The target is a SpoIIAA-like protein from Tropicimonas, possibly a single domain of it, with this sequence: MPCPFRIHEDLHLLRVRYEGNVTLEEHRALETNIIAEPAFRVDLMRLSDCSRLTETDLGLTDFMPFLDRLQARVAGVEGRIRWAILAPSDLSYGMAHMWRSLLESSPTFDVRIFSDVEELLEFLDLDRPGMAEMLELDHGPTSA

Our starting point is a minibinder of 74 residues: SRRRRIIRELFDRIQEAKEEPEVSLEEILRLARAVERARPYLTARLYEYAVAGVVILLAKYERQQAAARRRGRR

The site centres on a helical stretch of the target, from D90 to E104, flanked by loops around T56 to G59 and A87 to S89, with L60 and S115 nearby. The binder meets it with its first and third helices. Every structure and binding effect we discuss comes from a model, so none should be taken as an experimental result. Each variant is built on the best design so far, the incumbent, and compared with it.

We begin with R8F, in the binder's first helix. R8 hydrogen-bonds to the target's S115 and P88 backbone, and lies against Y93. In terms of binding the target, R8F is predicted to make the binder inferior to the incumbent. The ring still meets Y93, but it has no polar group to offer, so the lost hydrogen bonds are the likely cost.

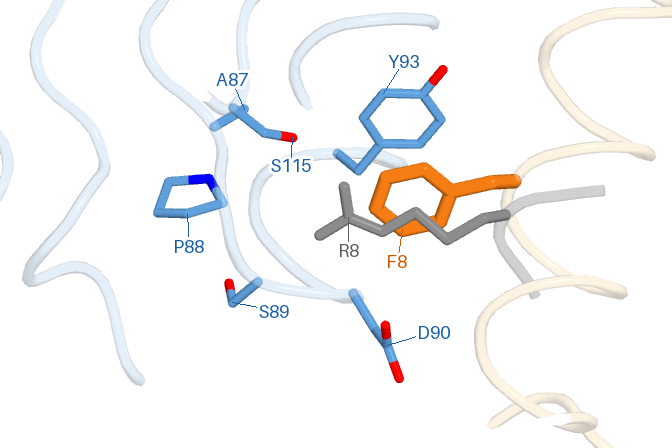
R8F near target A87 to D90, Y93 and S115, with the old side chain gray, the new one orange and target residues blue. Only one of the repeated predictions is pictured each time, with dashes for its possible hydrogen bonds; some don't hold up in repeat predictions, and the text doesn't count them.

Now take I7V with F11L, both in the first helix. I7 rests on the target's D90, while F11 covers Y93, G94 and H97. Swapping in this pair is predicted to leave a far weaker binder, and the model cannot place it reliably. Both side chains shrink, which may leave the interface underfilled, but this variant cannot tell us which matters.

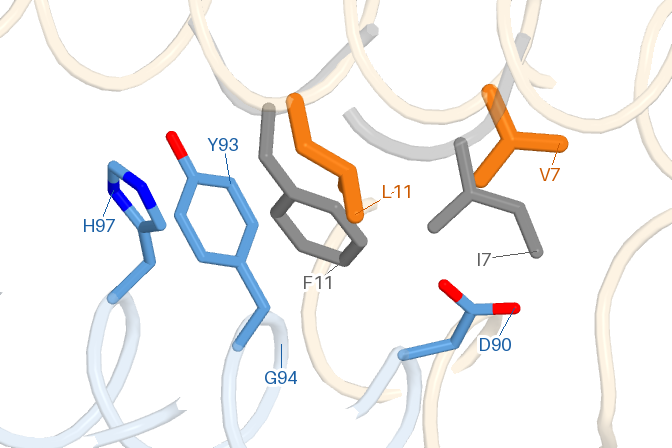
I7V and F11L laid onto the earlier pose, with target D90, Y93, G94 and H97.

R4N with Y49M involves both helices. R4 forms a salt bridge with the target's D90 and hydrogen-bonds to the P88 backbone. Y49, in the third helix, lies across G94, M95 and M98 and hydrogen-bonds to the L58 backbone. With this variant, binding is expected to fall sharply, and no dependable complex emerges. A positive charge and a hydroxyl-bearing ring disappear together, and either loss could be responsible.

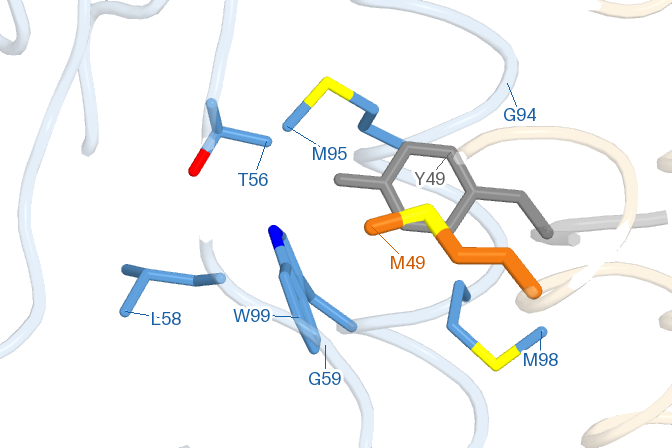
Y49M among target T56, L58, G59, G94, M95 and M98.

Next comes F11Y with L46V. F11 covers the target's Y93, G94 and H97, and L46, in the third helix, touches D90. One would expect this variant to bind more weakly than the incumbent. Both new residues keep the old partners, and the backbone of Y11 adds a hydrogen bond to H97, so the contacts do not explain the decline.

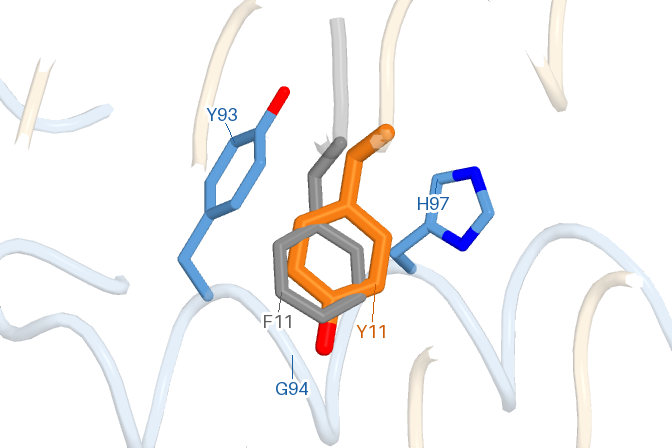
F11Y beside target Y93, G94 and H97.

R8V returns to the arginine that reaches the target's P88, Y93 and S115. In terms of predicted binding, it makes the binder far inferior, with no trustworthy placement. Like phenylalanine, valine cannot make the side-chain hydrogen bonds. It is probably also too short to lean on Y93, and it suits helices poorly, which may explain the larger drop.

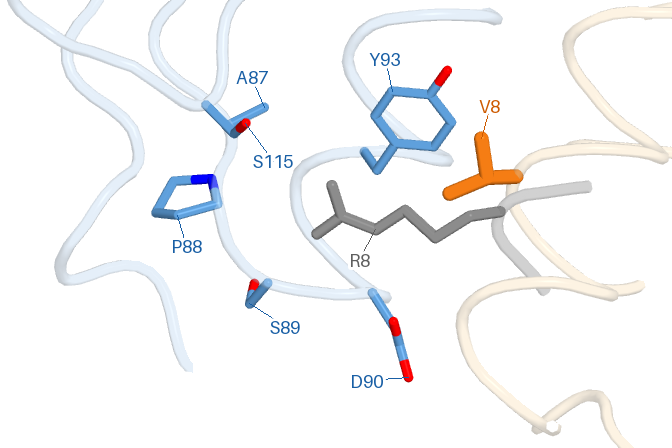
R8V with target A87 to D90, Y93 and S115.

L46Y changes the leucine that touches the target's D90. Swapping it in is predicted to leave a much weaker binder, whose position the model cannot settle. A reasonable inference is that there is no room for a large, rigid ring so close to the target helix.

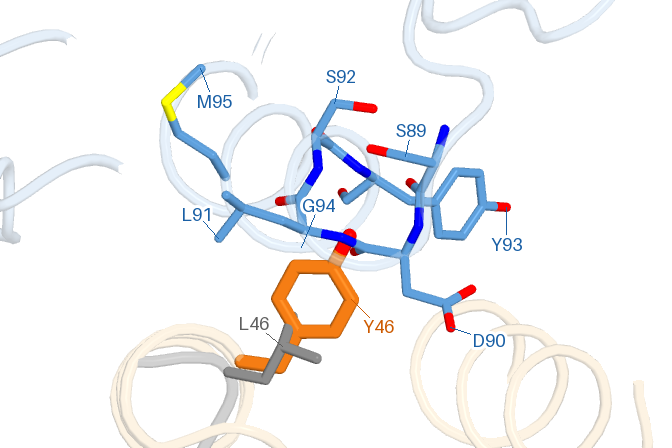
L46Y laid onto the earlier pose, beside target S89 to M95.

Consider F11W, again at the ring over the target's Y93, G94 and H97. Here binding is expected to decrease relative to the incumbent. Tryptophan keeps those contacts, but its neighbours lose theirs: binder R8 no longer bonds to P88, nor D12 to Y93, and Q15 leaves H97. The larger ring seems to nudge the first helix out of its fit.

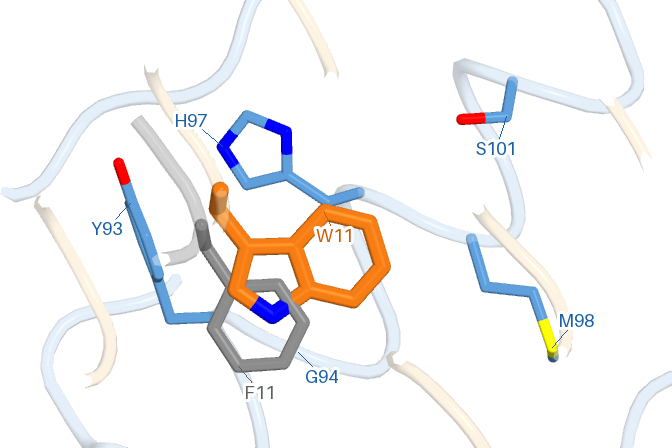
F11W with target Y93, G94, H97, M98 and S101.

Y49W and A52M sit a turn apart in the third helix. Y49 bonds to the target's L58 backbone and covers G94, M95 and M98, while A52 nestles against L60 and M98. One would expect this variant to bind far more weakly, and the model offers no convincing arrangement. Enlarging both may overcrowd the surface around M98, and the tyrosine hydroxyl goes too. We cannot separate these effects.

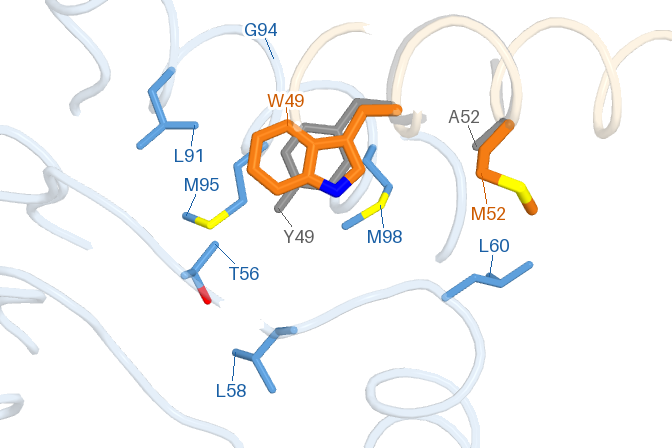
Y49W and A52M among target T56, L58, L60, L91, G94, M95 and M98.

Then we have Q15R with R45E. Q15, in the first helix, touches the target's H97 and R100. R45, in the third, hydrogen-bonds to the backbone of T56 and D57 and lies along D57 and L91. For binding, this pair is predicted to be far inferior to the incumbent, with no reliable pose. Each mutation could bring like charges together, R15 beside R100 and E45 beside D57, though neither is tested alone.

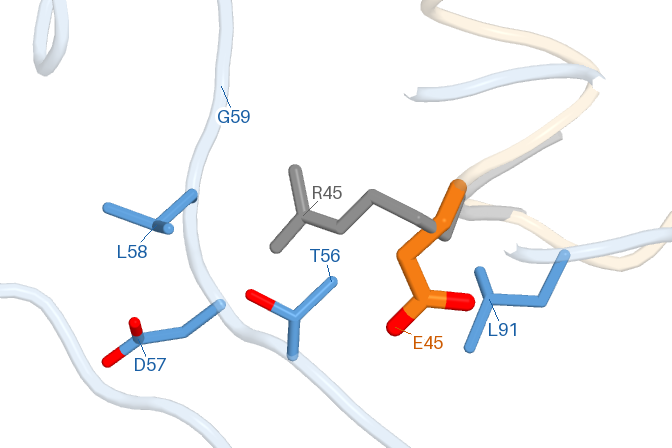
R45E laid onto the earlier pose, with target T56 to G59 and L91.

R8L with Y49V changes the arginine at the target's P88, Y93 and S115 and the tyrosine at L58, G94, M95 and M98. Swapping these in is predicted to weaken the binder greatly, and its placement becomes uncertain. Both new side chains are shorter and purely hydrocarbon, so lost reach and lost hydrogen bonding are plausible causes, in unknown shares.

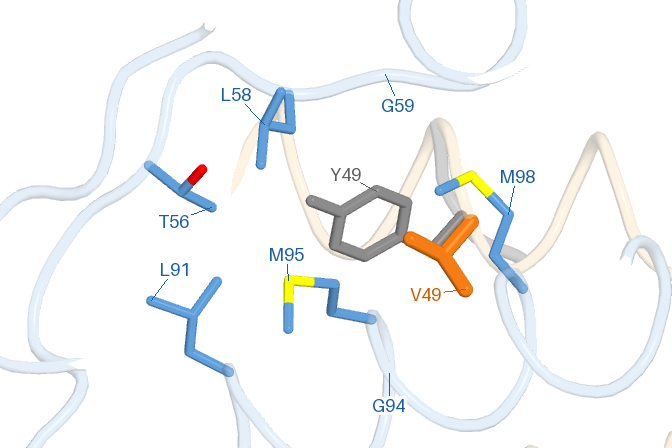
Y49V laid onto the earlier pose, with target T56, L58, G59, L91, G94, M95 and M98.

Now L46V appears by itself, at the leucine against the target's D90. Binding is expected to increase, and this variant becomes the incumbent. V46 only grazes D90 and L91, so the benefit may be relief of crowding, which fits the result with tyrosine here. It also suggests that F11Y was the liability in the earlier pairing.

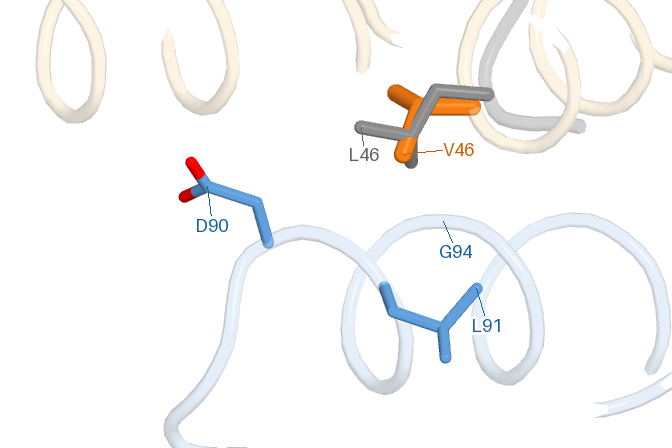
L46V beside target D90, L91 and G94.

E19R reverses the charge of a first-helix glutamate that forms a salt bridge with the target's R100. One would expect this variant to bind more weakly than the incumbent. R19 merely brushes E104, and although binder Q15 gains a hydrogen bond to S101, I56 loses touch with that serine. Replacing attraction to R100 with a like charge is the probable cost.

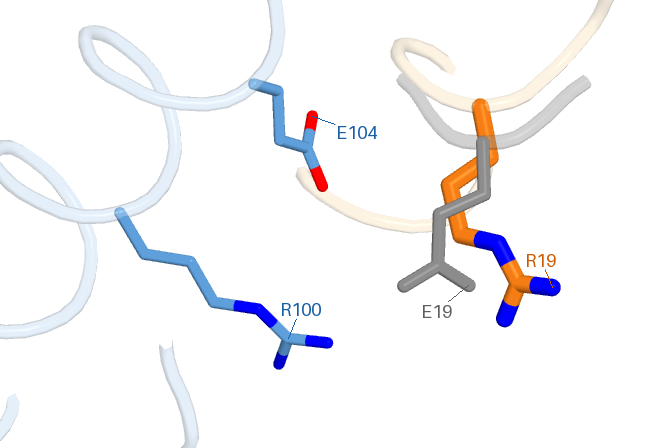
E19R with target R100 and E104.

Next is I7V with Q15F. I7 rests on the target's D90, and Q15 on H97 and R100. In terms of predicted binding, the pair makes the binder superior, so both mutations join L46V in the incumbent. V7 and F15 keep the old partners. Elsewhere, binder R8 gains a hydrogen bond to the A87 backbone, V46 settles against D90, and K18 shifts its bond with S101 to that residue's backbone. A flat ring may suit the histidine and arginine better than an amide does, but we cannot credit either mutation alone. Since I7V is tolerated here, suspicion for its earlier showing moves toward F11L.

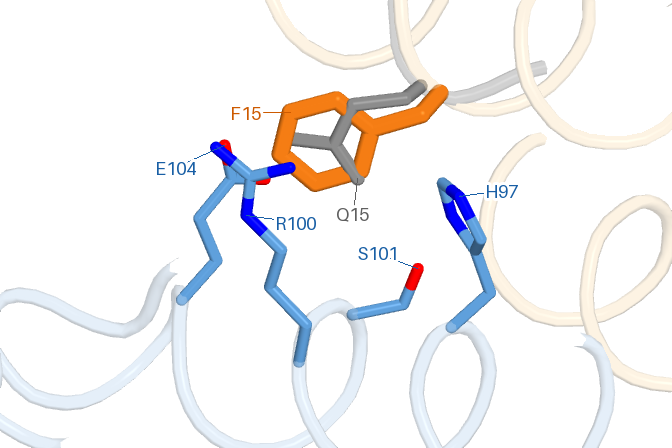
Q15F with target H97, R100, S101 and E104.

K18V changes that first-helix lysine, which lies against the target's S101, bonds to its backbone and forms a salt bridge with E104. Swapping in valine is predicted to leave a stronger binder, and we carry it forward. V18 nestles against S101 and E104, binder F15 now reaches S101, and V46 loses contact with L91. Why should giving up a salt bridge help? Exposed salt bridges are often worth little, and a compact side chain may let this end of the helix fit more closely.

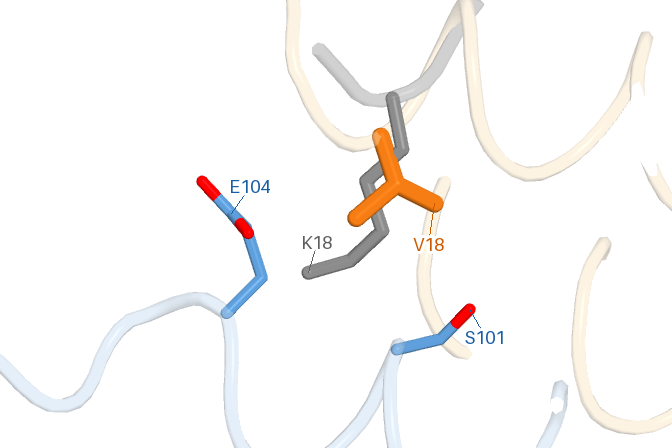
K18V beside target S101 and E104.

D12F alters a first-helix aspartate that now hydrogen-bonds to the target's Y93 and H97. With this variant, binding is expected to stay about level, and the incumbent remains. F12 finds no steady partner on the target. Apparently the aspartate's bonds add little net benefit, perhaps because water can satisfy the same groups.

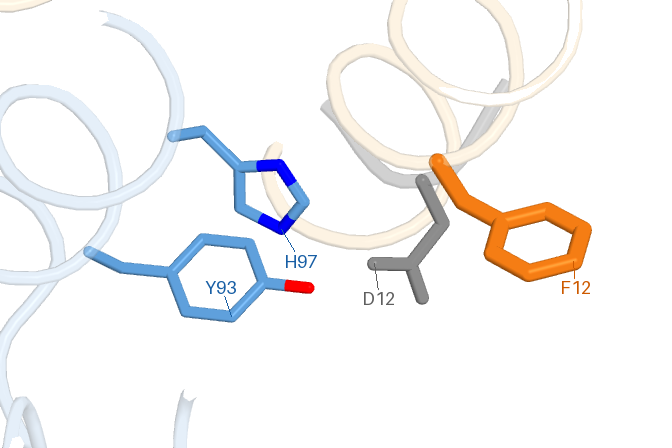
D12F with target Y93 and H97.

Take F15V with I56V. F15 spans the target's H97, R100, S101 and E104, while I56, in the third helix, touches L60, S101 and L102. One would expect this variant to bind far more weakly than the incumbent. V15 reaches only H97 and R100, and V56 lets go of L60. Binder D12 loses its bond to H97, though E19 regains its salt bridge with R100. Thinner packing from both helices is a plausible cause.

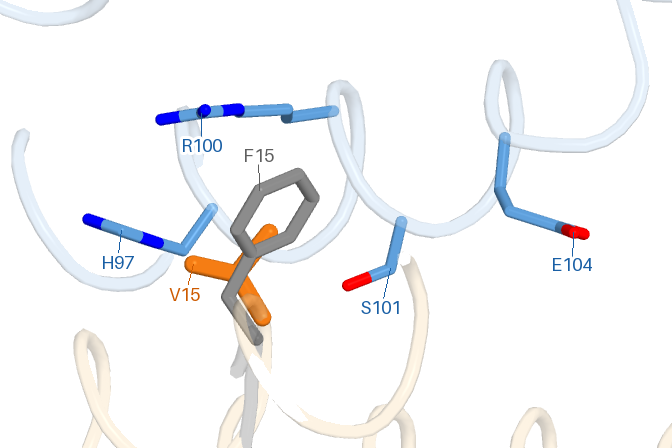
F15V with target H97, R100, S101 and E104.

F15L changes only the ring spanning the target's H97, R100, S101 and E104. For binding, it is predicted to put the binder roughly on par with the incumbent, which we keep. Like valine, leucine touches only H97 and R100, and we see the same changes at binder D12 and E19. So a ring seems unnecessary, and those shared changes hardly explain the previous drop. That points to I56V, to valine's shorter, branched shape at 15, or to both.

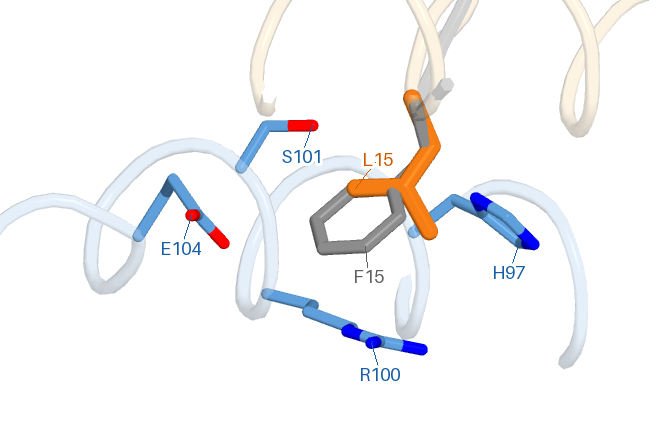
F15L with target H97, R100, S101 and E104.

R45H changes the third-helix arginine that bonds to the target's T56 backbone and lies along D57 and L91. Swapping in histidine is predicted to leave a far weaker binder. H45 still bonds to T56 and rests against it, but misses D57 and L91. The binder also seems to shift: F11 and D12 lose H97, and F15 trades R100 for M98, while E19 pairs with R100 and V46 touches L91. Arginine's length and its positive charge beside D57 probably matter, consistent with the variant containing R45E.

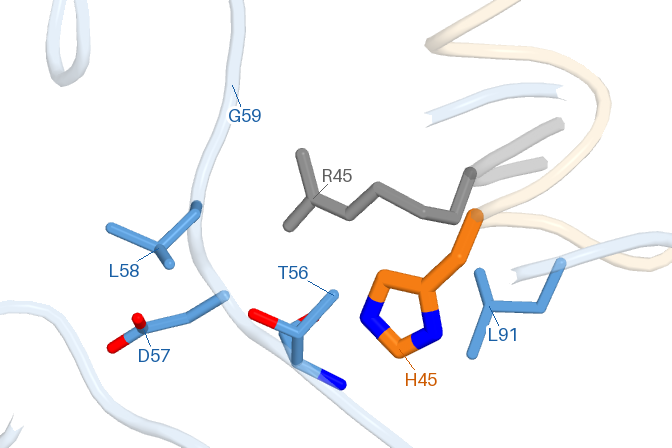
R45H with target T56 to G59 and L91.

The best design overall carries I7V, Q15F, K18V and L46V. It is predicted to bind far better than the start, with a confidently modelled interface, and its sequence is: SRRRRIVRELFDRIFEAVEEPEVSLEEILRLARAVERARPYLTARVYEYAVAGVVILLAKYERQQAAARRRGRR

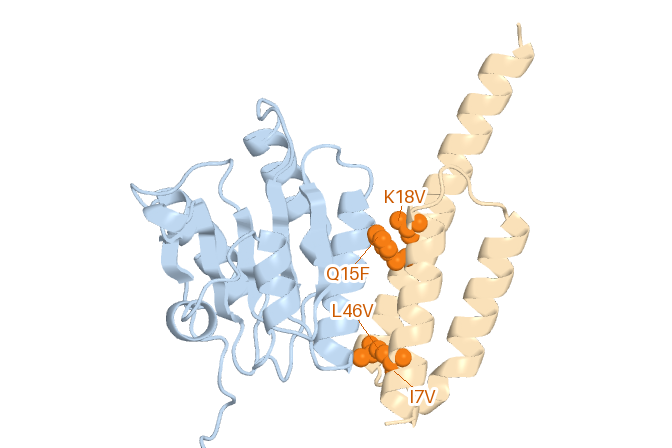
The final complex, with the target pale blue, the binder pale orange and side chains that differ from the start as orange spheres.

So what does this target want? The predictions favor long, positive hydrogen-bond donors facing its loops: binder R8 toward A87, P88 and S115, and R45 toward T56 and D57. Over the target's Y93, G94 and H97 they favor phenylalanine at binder position 11, ahead of larger or more polar rings. Y49 appears worth keeping across G94, M95 and M98, along with R4, A52 and I56, although these were only changed in pairs.

Near the target's D90, the predictions favor a small side chain at binder position 46, and valine is accepted at 7. Toward H97 to E104, they favor phenylalanine or leucine at 15 and valine over lysine at 18, while position 12 seems permissive. Glutamate is preferred to arginine at 19, though in the final model it sits near the like-charged E104. The changes they warn against are hydrophobic replacements for R8, extra bulk at 11 or 46, a shorter side chain at 45, and a new positive charge facing the target's R100.